Side-chain replacements in a minibinder against the copper chaperone PCu(A)C

The target was the copper chaperone PCu(A)C from Streptomyces goshikiensis.

Target sequence: MTQRPQSPAPAAGDVARWAPPPALAGWTVSGAAGSPPRIAAGNGRVFLPYGNSRDTAAFFEVTNIGGGEDRLTKVTSPSDSVGRTMLSRHESSGRGADTMRMTESVRVPAGATLAMSPFDVSVMTRMNSRWRAGEVVPFVLHFRHSAPVEVLAVVVRPGS

Starting minibinder: MSEKEMEKLVKLVLKLINSPGVSPEEIMEKLKKFDIDDEFINFLVMFIIAAWSDPKMKDKYKNNPESLRKKIESLREFVEEMSR

Predicted complex (target, then binder):
């Protein structure tokens, strides 16, 4: 009798969280060359821009529970309210200053969680039509070695 | 933006990083006095508020205005590039 895979929990307010995919019995864990990545993502947030600005950032938690490295290569959305996205990351200058740069991809090492934040990795994006705080906006995270993962982001005001 | 205006902006951002609890609307009002566009202001608001939640980042900038200036200039350049 196989276990039924758990679906991600639907987003509701600030509780847009996902459940990790259930482990399948018989999977070989890490240590072998060529072990596949296994990506799970959740805890999405996108800032509601203040004033007349339409540029903003979205943040997700991305966990690789597999044995192989992957890379997040692109973020898209099925919603027309989301404009073009870009990945950015901070790059240390070695003198205590951080520089924010666009990047083509971000590593997600085996066994690691990429916890996006304004100080590390961000999904830069644009609000094509006005969002409201608490609204849920879908995004799709694309990976080099894994199938795309749809993640819901809650629209939040920074500092509320 | 002139060098003197940038110095004033850096001083304001430093003050705001050290003033948790200031509303985003008040931060916006103070930043709007500078010759900077709304997109850049919005990212400055996000940066300031994020620093309140991360003591490591707050400590990184509170005693190093030169590093903060470079960060602010980098954010401006990034926003301009993103807006093309």
């Amino acid at each position: 009798m196989t276990q039924r895979p758990q679906s991600p929990a639907p987003a509701a307010g600030d509780v847009a969280r996902w459940a990790p995919p259930p482990a399948l019995a018989g999977w070989t864990v890490s240590g072998a060359a060529g072990s596949p990545p296994r990506i799970a993502a959740g805890n999405g947030r996108v800032f509601l821009p203040y004033g007349n600005s339409r540029d903003t950032a979205a943040f997700f938690e991305v966990t690789n529970i597999g044995g192989g490295e992957d890379r997040l290569t692109k973020v898209t959305s099925p919603s027309d309210s989301v404009g073009r996205t870009m990945l950015s990351r901070h790059e240390s200058s070695g003198r205590g200053a951080d520089t924010m740069r666009m990047t083509e991809s971000v590593r997600v090492p085996a066994g690691a969680t990429l916890a996006m934040s304004p100080f590390d990795v961000s999904v830069m994006t644009r609000m094509n039509s006005r969002w409201r705080a608490g609204e849920v906006v879908p995004f799709v995270l694309h990976f080099r070695h894994s199938a795309p993962v749809e993640v819901l982001a809650v629209v939040v005001r920074p500092g509320s | 933006m002139s060098e003197k205006e940038m110095e004033k902006l850096v001083k304001l951002v430093l003050k705001l990083i050290n003033s948790p609890g200031v509303s985003p609307e008040e931060i916006m009002e103070k930043l709007k006095k500078f010759d900077i566009d709304d997109e850049f202001i919005n990212f400055l608001v996000m940066f300031i508020i994020a620093a309140w939640s991360d003591p490591k980042m707050k400590d990184k900038y509170k005693n190093n205005p030169e590093s903060l200036r470079k960060k602010i200039e980098s954010l401006r350049e990034f926003v301009e590039e993103m807006s093309r």

Every structure and outcome here reflects a computer model's picture of the interface, and none was measured in a laboratory.

The first candidate replaced E with P at binder position 66, in helix 5, where the glutamate had no consistent contact with the target. The modelled interaction was essentially unchanged, so the starting design remained the parent, the best design so far. Proline made no steady contact either. It often disrupts helices, but appeared to be tolerated here.

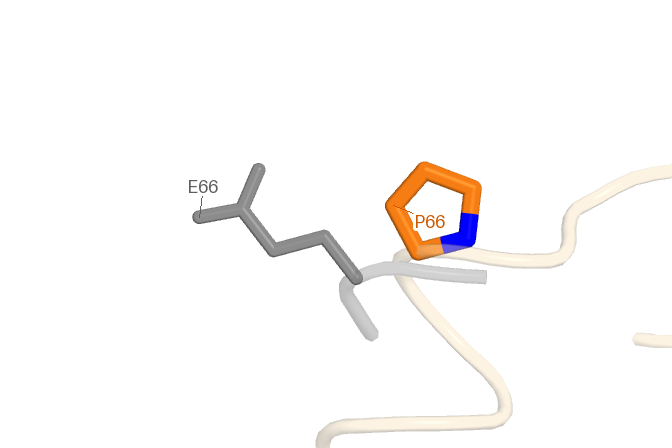
E to P at position 66, with the old side chain in gray and the new one in orange; target residues, blue in these close-ups, are too distant to be drawn here. Only one of the repeated predictions is pictured each time, with dashes for its possible hydrogen bonds; the text counts only contacts that most of the models share.

Further along helix 5, K to A at position 70 removed a lysine that rested on target A97, near the like-charged target R95. Predicted affinity held level, and the lysine stayed. Alanine only grazed target A97 and D98, so any relief from repulsion may have been offset by lost packing.

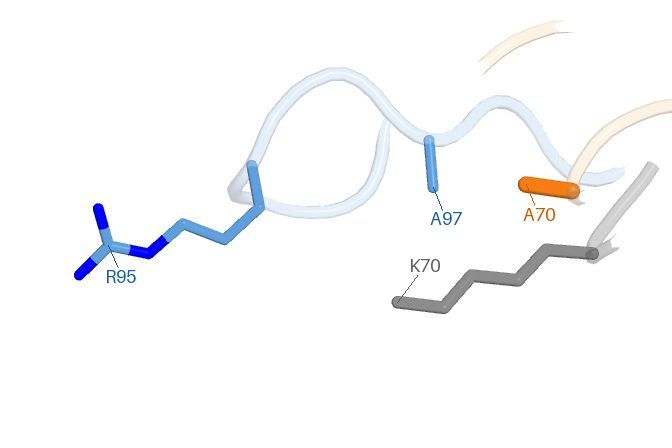
K to A at position 70, with target R95 and A97.

In helix 3, F to M at position 43 changed a ring that lay against target D55, T56 and M124. This made no appreciable difference to the modelled interaction and was not kept. Methionine merely brushed target M124, suggesting that the ring's particular contacts were dispensable.

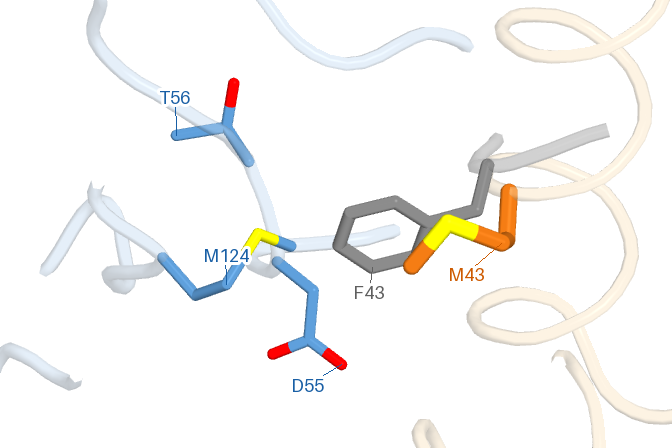
F to M at position 43, with target D55, T56 and M124.

The next candidate carried M to Q at position 57 in helix 4, where methionine leaned on target F119. The modelled interaction got stronger, and this design became the parent. Glutamine leaned on the same ring, so the contacts do not explain the gain. A polar amide of similar length may better suit a partly exposed position.

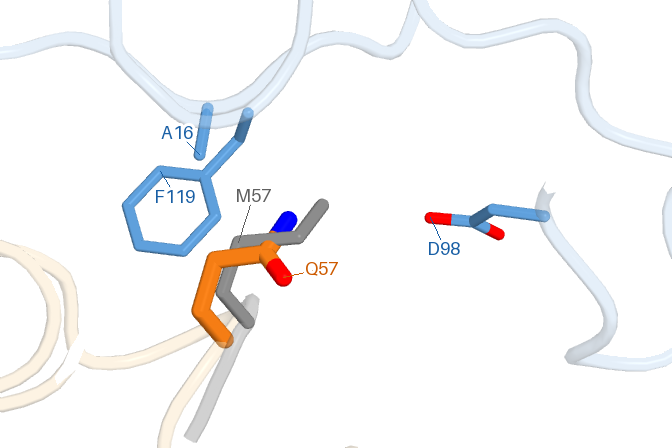
M to Q at position 57, with target A16, D98 and F119.

Near the end of helix 5, M to F at position 82 altered a residue that touched target D55, M86 and M124. The replacement was expected to enhance affinity greatly and was carried forward. F82 kept those neighbors, added packing against target R84 and T125, and formed hydrogen bonds involving the backbone with target R84 and R126. Binder F78 also reached target M86. The broad, rigid ring probably filled this methionine-lined patch of the strands more fully, steadying the helix end for hydrogen bonding.

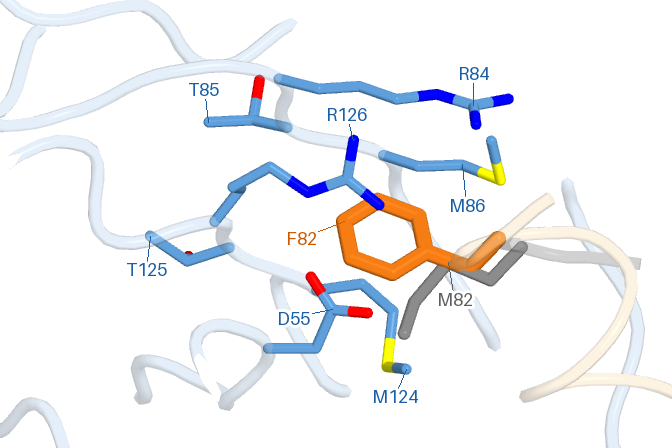
M to F at position 82, with target D55, R84, T85, M86, M124, T125 and R126.

F to R at position 43 put a positive charge in place of the ring beside target D55, T56 and M124. The modelled interaction was about as strong as the parent's, which was retained. Arginine lay against target M100 and formed no salt bridge with target D55. Elsewhere, binder D38 and I49 gained contacts while K71 and F78 lost some, and these shifts may have balanced out.

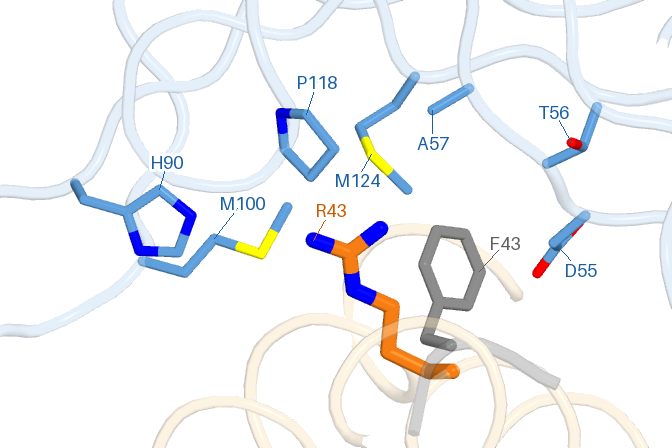
F to R at position 43, with nearby target residues including D55, T56, M100 and M124.

Another candidate made the replacement Q to F at position 57, where glutamine sat against target F119. It was expected to reduce affinity and was dropped. Phenylalanine still met target F119, and binder K71 shifted its packing from target H90 to D98, while binder L75 lost target M100. The stiff ring may have nudged the neighboring helix. With both methionine and phenylalanine faring worse than glutamine, hydrophobicity seemed to be no advantage here.

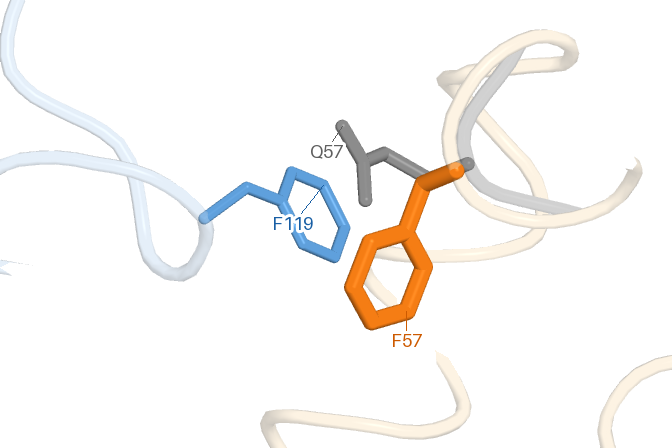
Q to F at position 57, with target F119.

S to P at position 83 changed a serine that hydrogen-bonded to target D55 and made a backbone-mediated hydrogen bond with target R126. Predicted affinity scarcely moved, leaving the parent in place. Proline gave up those bonds and nestled against target R84, M86 and M102, with contacts rearranging elsewhere too. New packing plausibly compensated for the lost polar interactions.

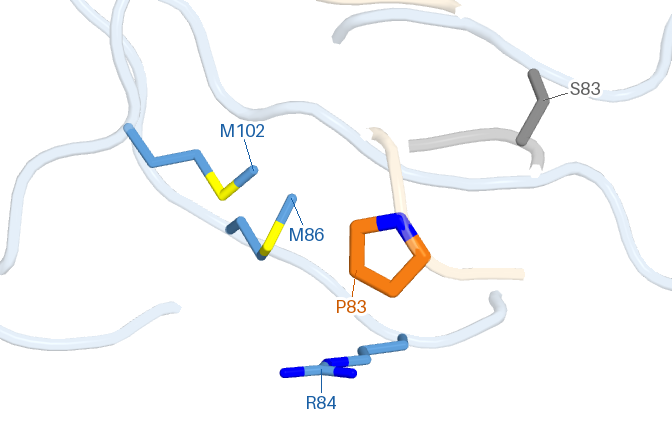
S to P at position 83, with the old binder laid onto the new pose and target R84, M86 and M102 drawn.

In helix 5, F to A at position 78 removed a ring that spread across target M86, S88, M100, R101, M102 and M124. The modelled interaction got much stronger, making this candidate the new parent. Alanine only skimmed target M100, M102 and M124, and binder L75 lost target M100. However, binder F82 now reached target M102, binder S74 packed against target M100, and binder I49 met target G159. The ring had probably been crowding the interface, and removing it let its neighbors settle. A residue that touches a great deal does not necessarily fit well.

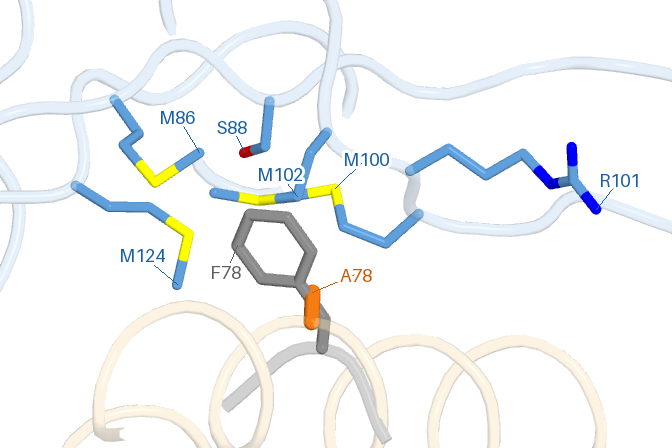
F to A at position 78, with target M86, S88, M100, R101, M102 and M124.

F to T at position 43 shortened the side chain that covered target D55, T56 and M124. This time the modelled interaction got weaker, and phenylalanine was kept. Threonine had no lasting target contact. Binder D38 and N42 found new contacts, but N42 lost its packing on target Y50, binder M46 lost target A57, and binder I49 lost target G159. Since methionine and arginine had been tolerated, albeit in earlier parents, the position probably needed reach more than aromaticity. Threonine's branched shape is also less comfortable in a helix.

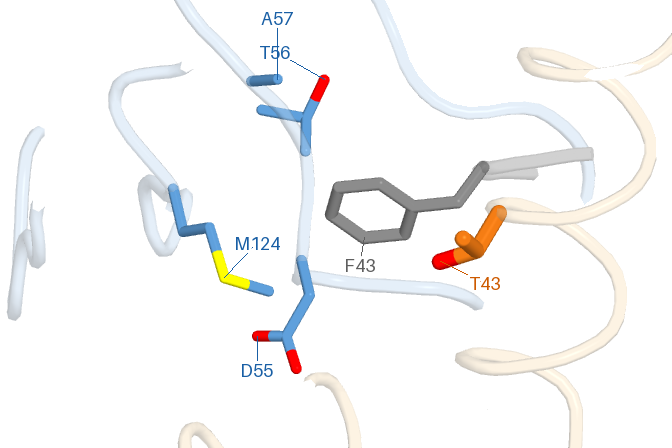
F to T at position 43, with target D55, T56, A57 and M124.

In helix 4, K to Q at position 62 neutralized a lysine that had no regular contact with the target. No change in affinity was expected, and the parent stood. Glutamine also stayed clear of the target, which likely explains why the charge mattered little.

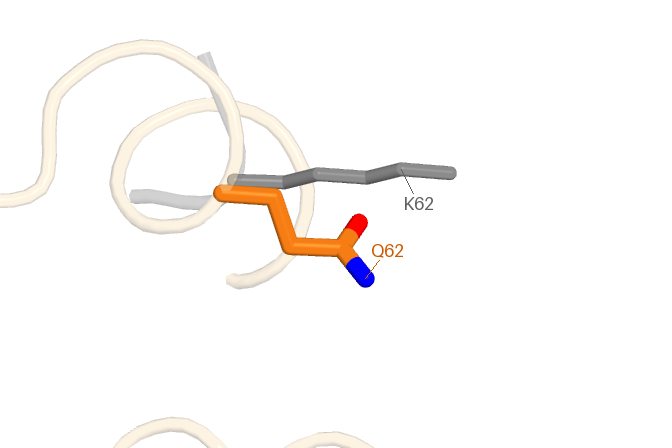
K to Q at position 62, with no target residue near enough to draw.

K to S at position 70 trimmed the lysine lying on target A97. The candidate matched the parent in predicted affinity and was set aside. Serine lightly touched target A97, D98 and T99, while binder Y61 and K71 gained hydrogen bonds to target D98, the latter between backbones. As with alanine, the result suggested that a long, charged side chain was optional here.

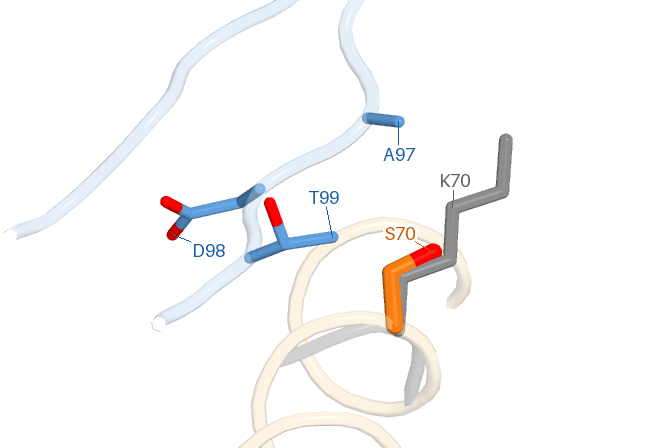
K to S at position 70, with target A97, D98 and T99.

In helix 1, E to M at position 5 changed a glutamate with no persistent target contact. The modelled interaction stayed much the same, as did the parent. Methionine found no partner on the target, so its hydrophobic surface presumably had nothing to contribute.

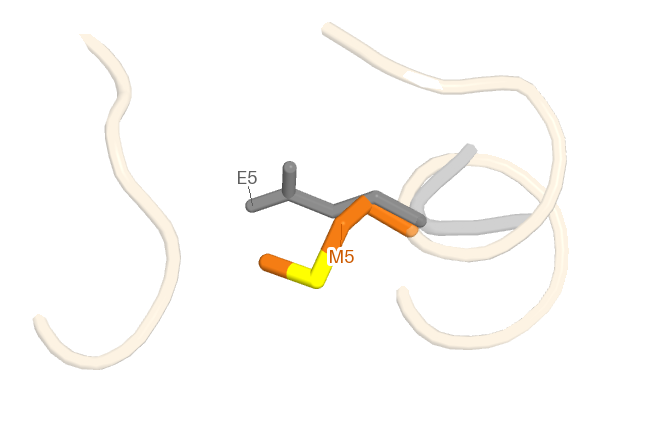
E to M at position 5, with no target residue close enough to appear.

S to A at position 67 removed the hydroxyl from a helix 5 residue that abutted target A97. This was expected neither to enhance nor to reduce affinity, and it was not adopted. Alanine held the same contact, with some reshuffling around binder N42, V45 and A51. Either small side chain seemed adequate against this target loop.

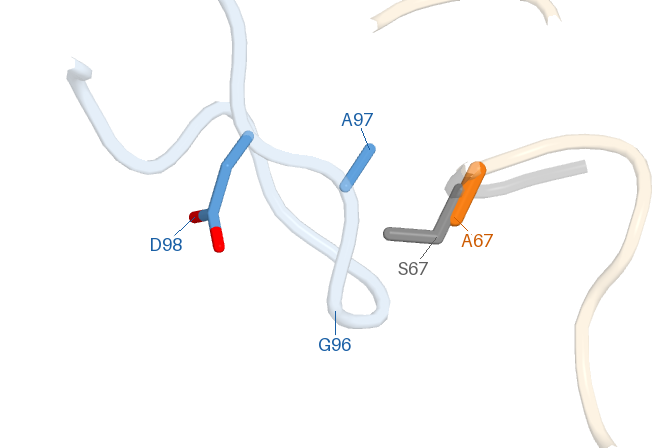
S to A at position 67, with target G96, A97 and D98.

E to T at position 81 shortened a glutamate that lay along target M102. Predicted affinity again stayed level, and the glutamate remained. Threonine only glanced against target R84, while binder K71 gained a salt bridge to target D98, and binder L75 and A78 packed against target M100. Those gains may have offset the lost contact.

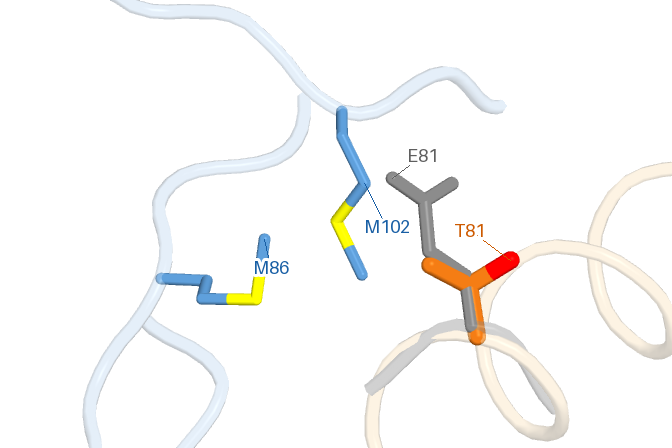
E to T at position 81, with target M86 and M102.

The best design overall combined M to Q at position 57, M to F at position 82 and F to A at position 78. Its interface was modelled with confidence, and it was predicted to bind much more strongly than the starting minibinder.

Final minibinder: MSEKEMEKLVKLVLKLINSPGVSPEEIMEKLKKFDIDDEFINFLVMFIIAAWSDPKQKDKYKNNPESLRKKIESLREAVEEFSR

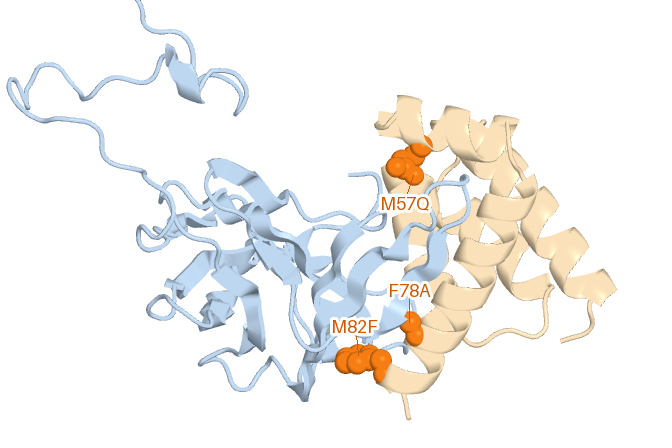
The whole final complex, with the target in pale blue, the binder in pale orange and the side chains that differ from the start as orange spheres.

For this target, the predictions favored careful placement of bulk along binder helix 5: an aromatic ring at position 82, against target R84, M86, M102 and M124, and a small residue one turn away at position 78. Alanine at 78 was tried only with F82 present, so its benefit may depend on that pairing. They also favored flexible, polar glutamine at position 57 beside target F119, and a large or long side chain at position 43.

The rest of the modelled interface was not varied. Binder P24, M28 and N42 surrounded target Y50, and binder M46, F47, I49 and A50 offered hydrophobic surface to target F47, P118, F119 and P158. Binder K60 paired with target D98, while binder K71 and S74 hydrogen-bonded to target H90 and the backbone of target M100. Positions 5, 62, 66, 67, 70, 81 and 83 tolerated the replacements tried without a predicted gain. The choices the predictions advised against were phenylalanine at 57, a short branched residue such as threonine at 43, and a bulky ring at 78 alongside the one at 82.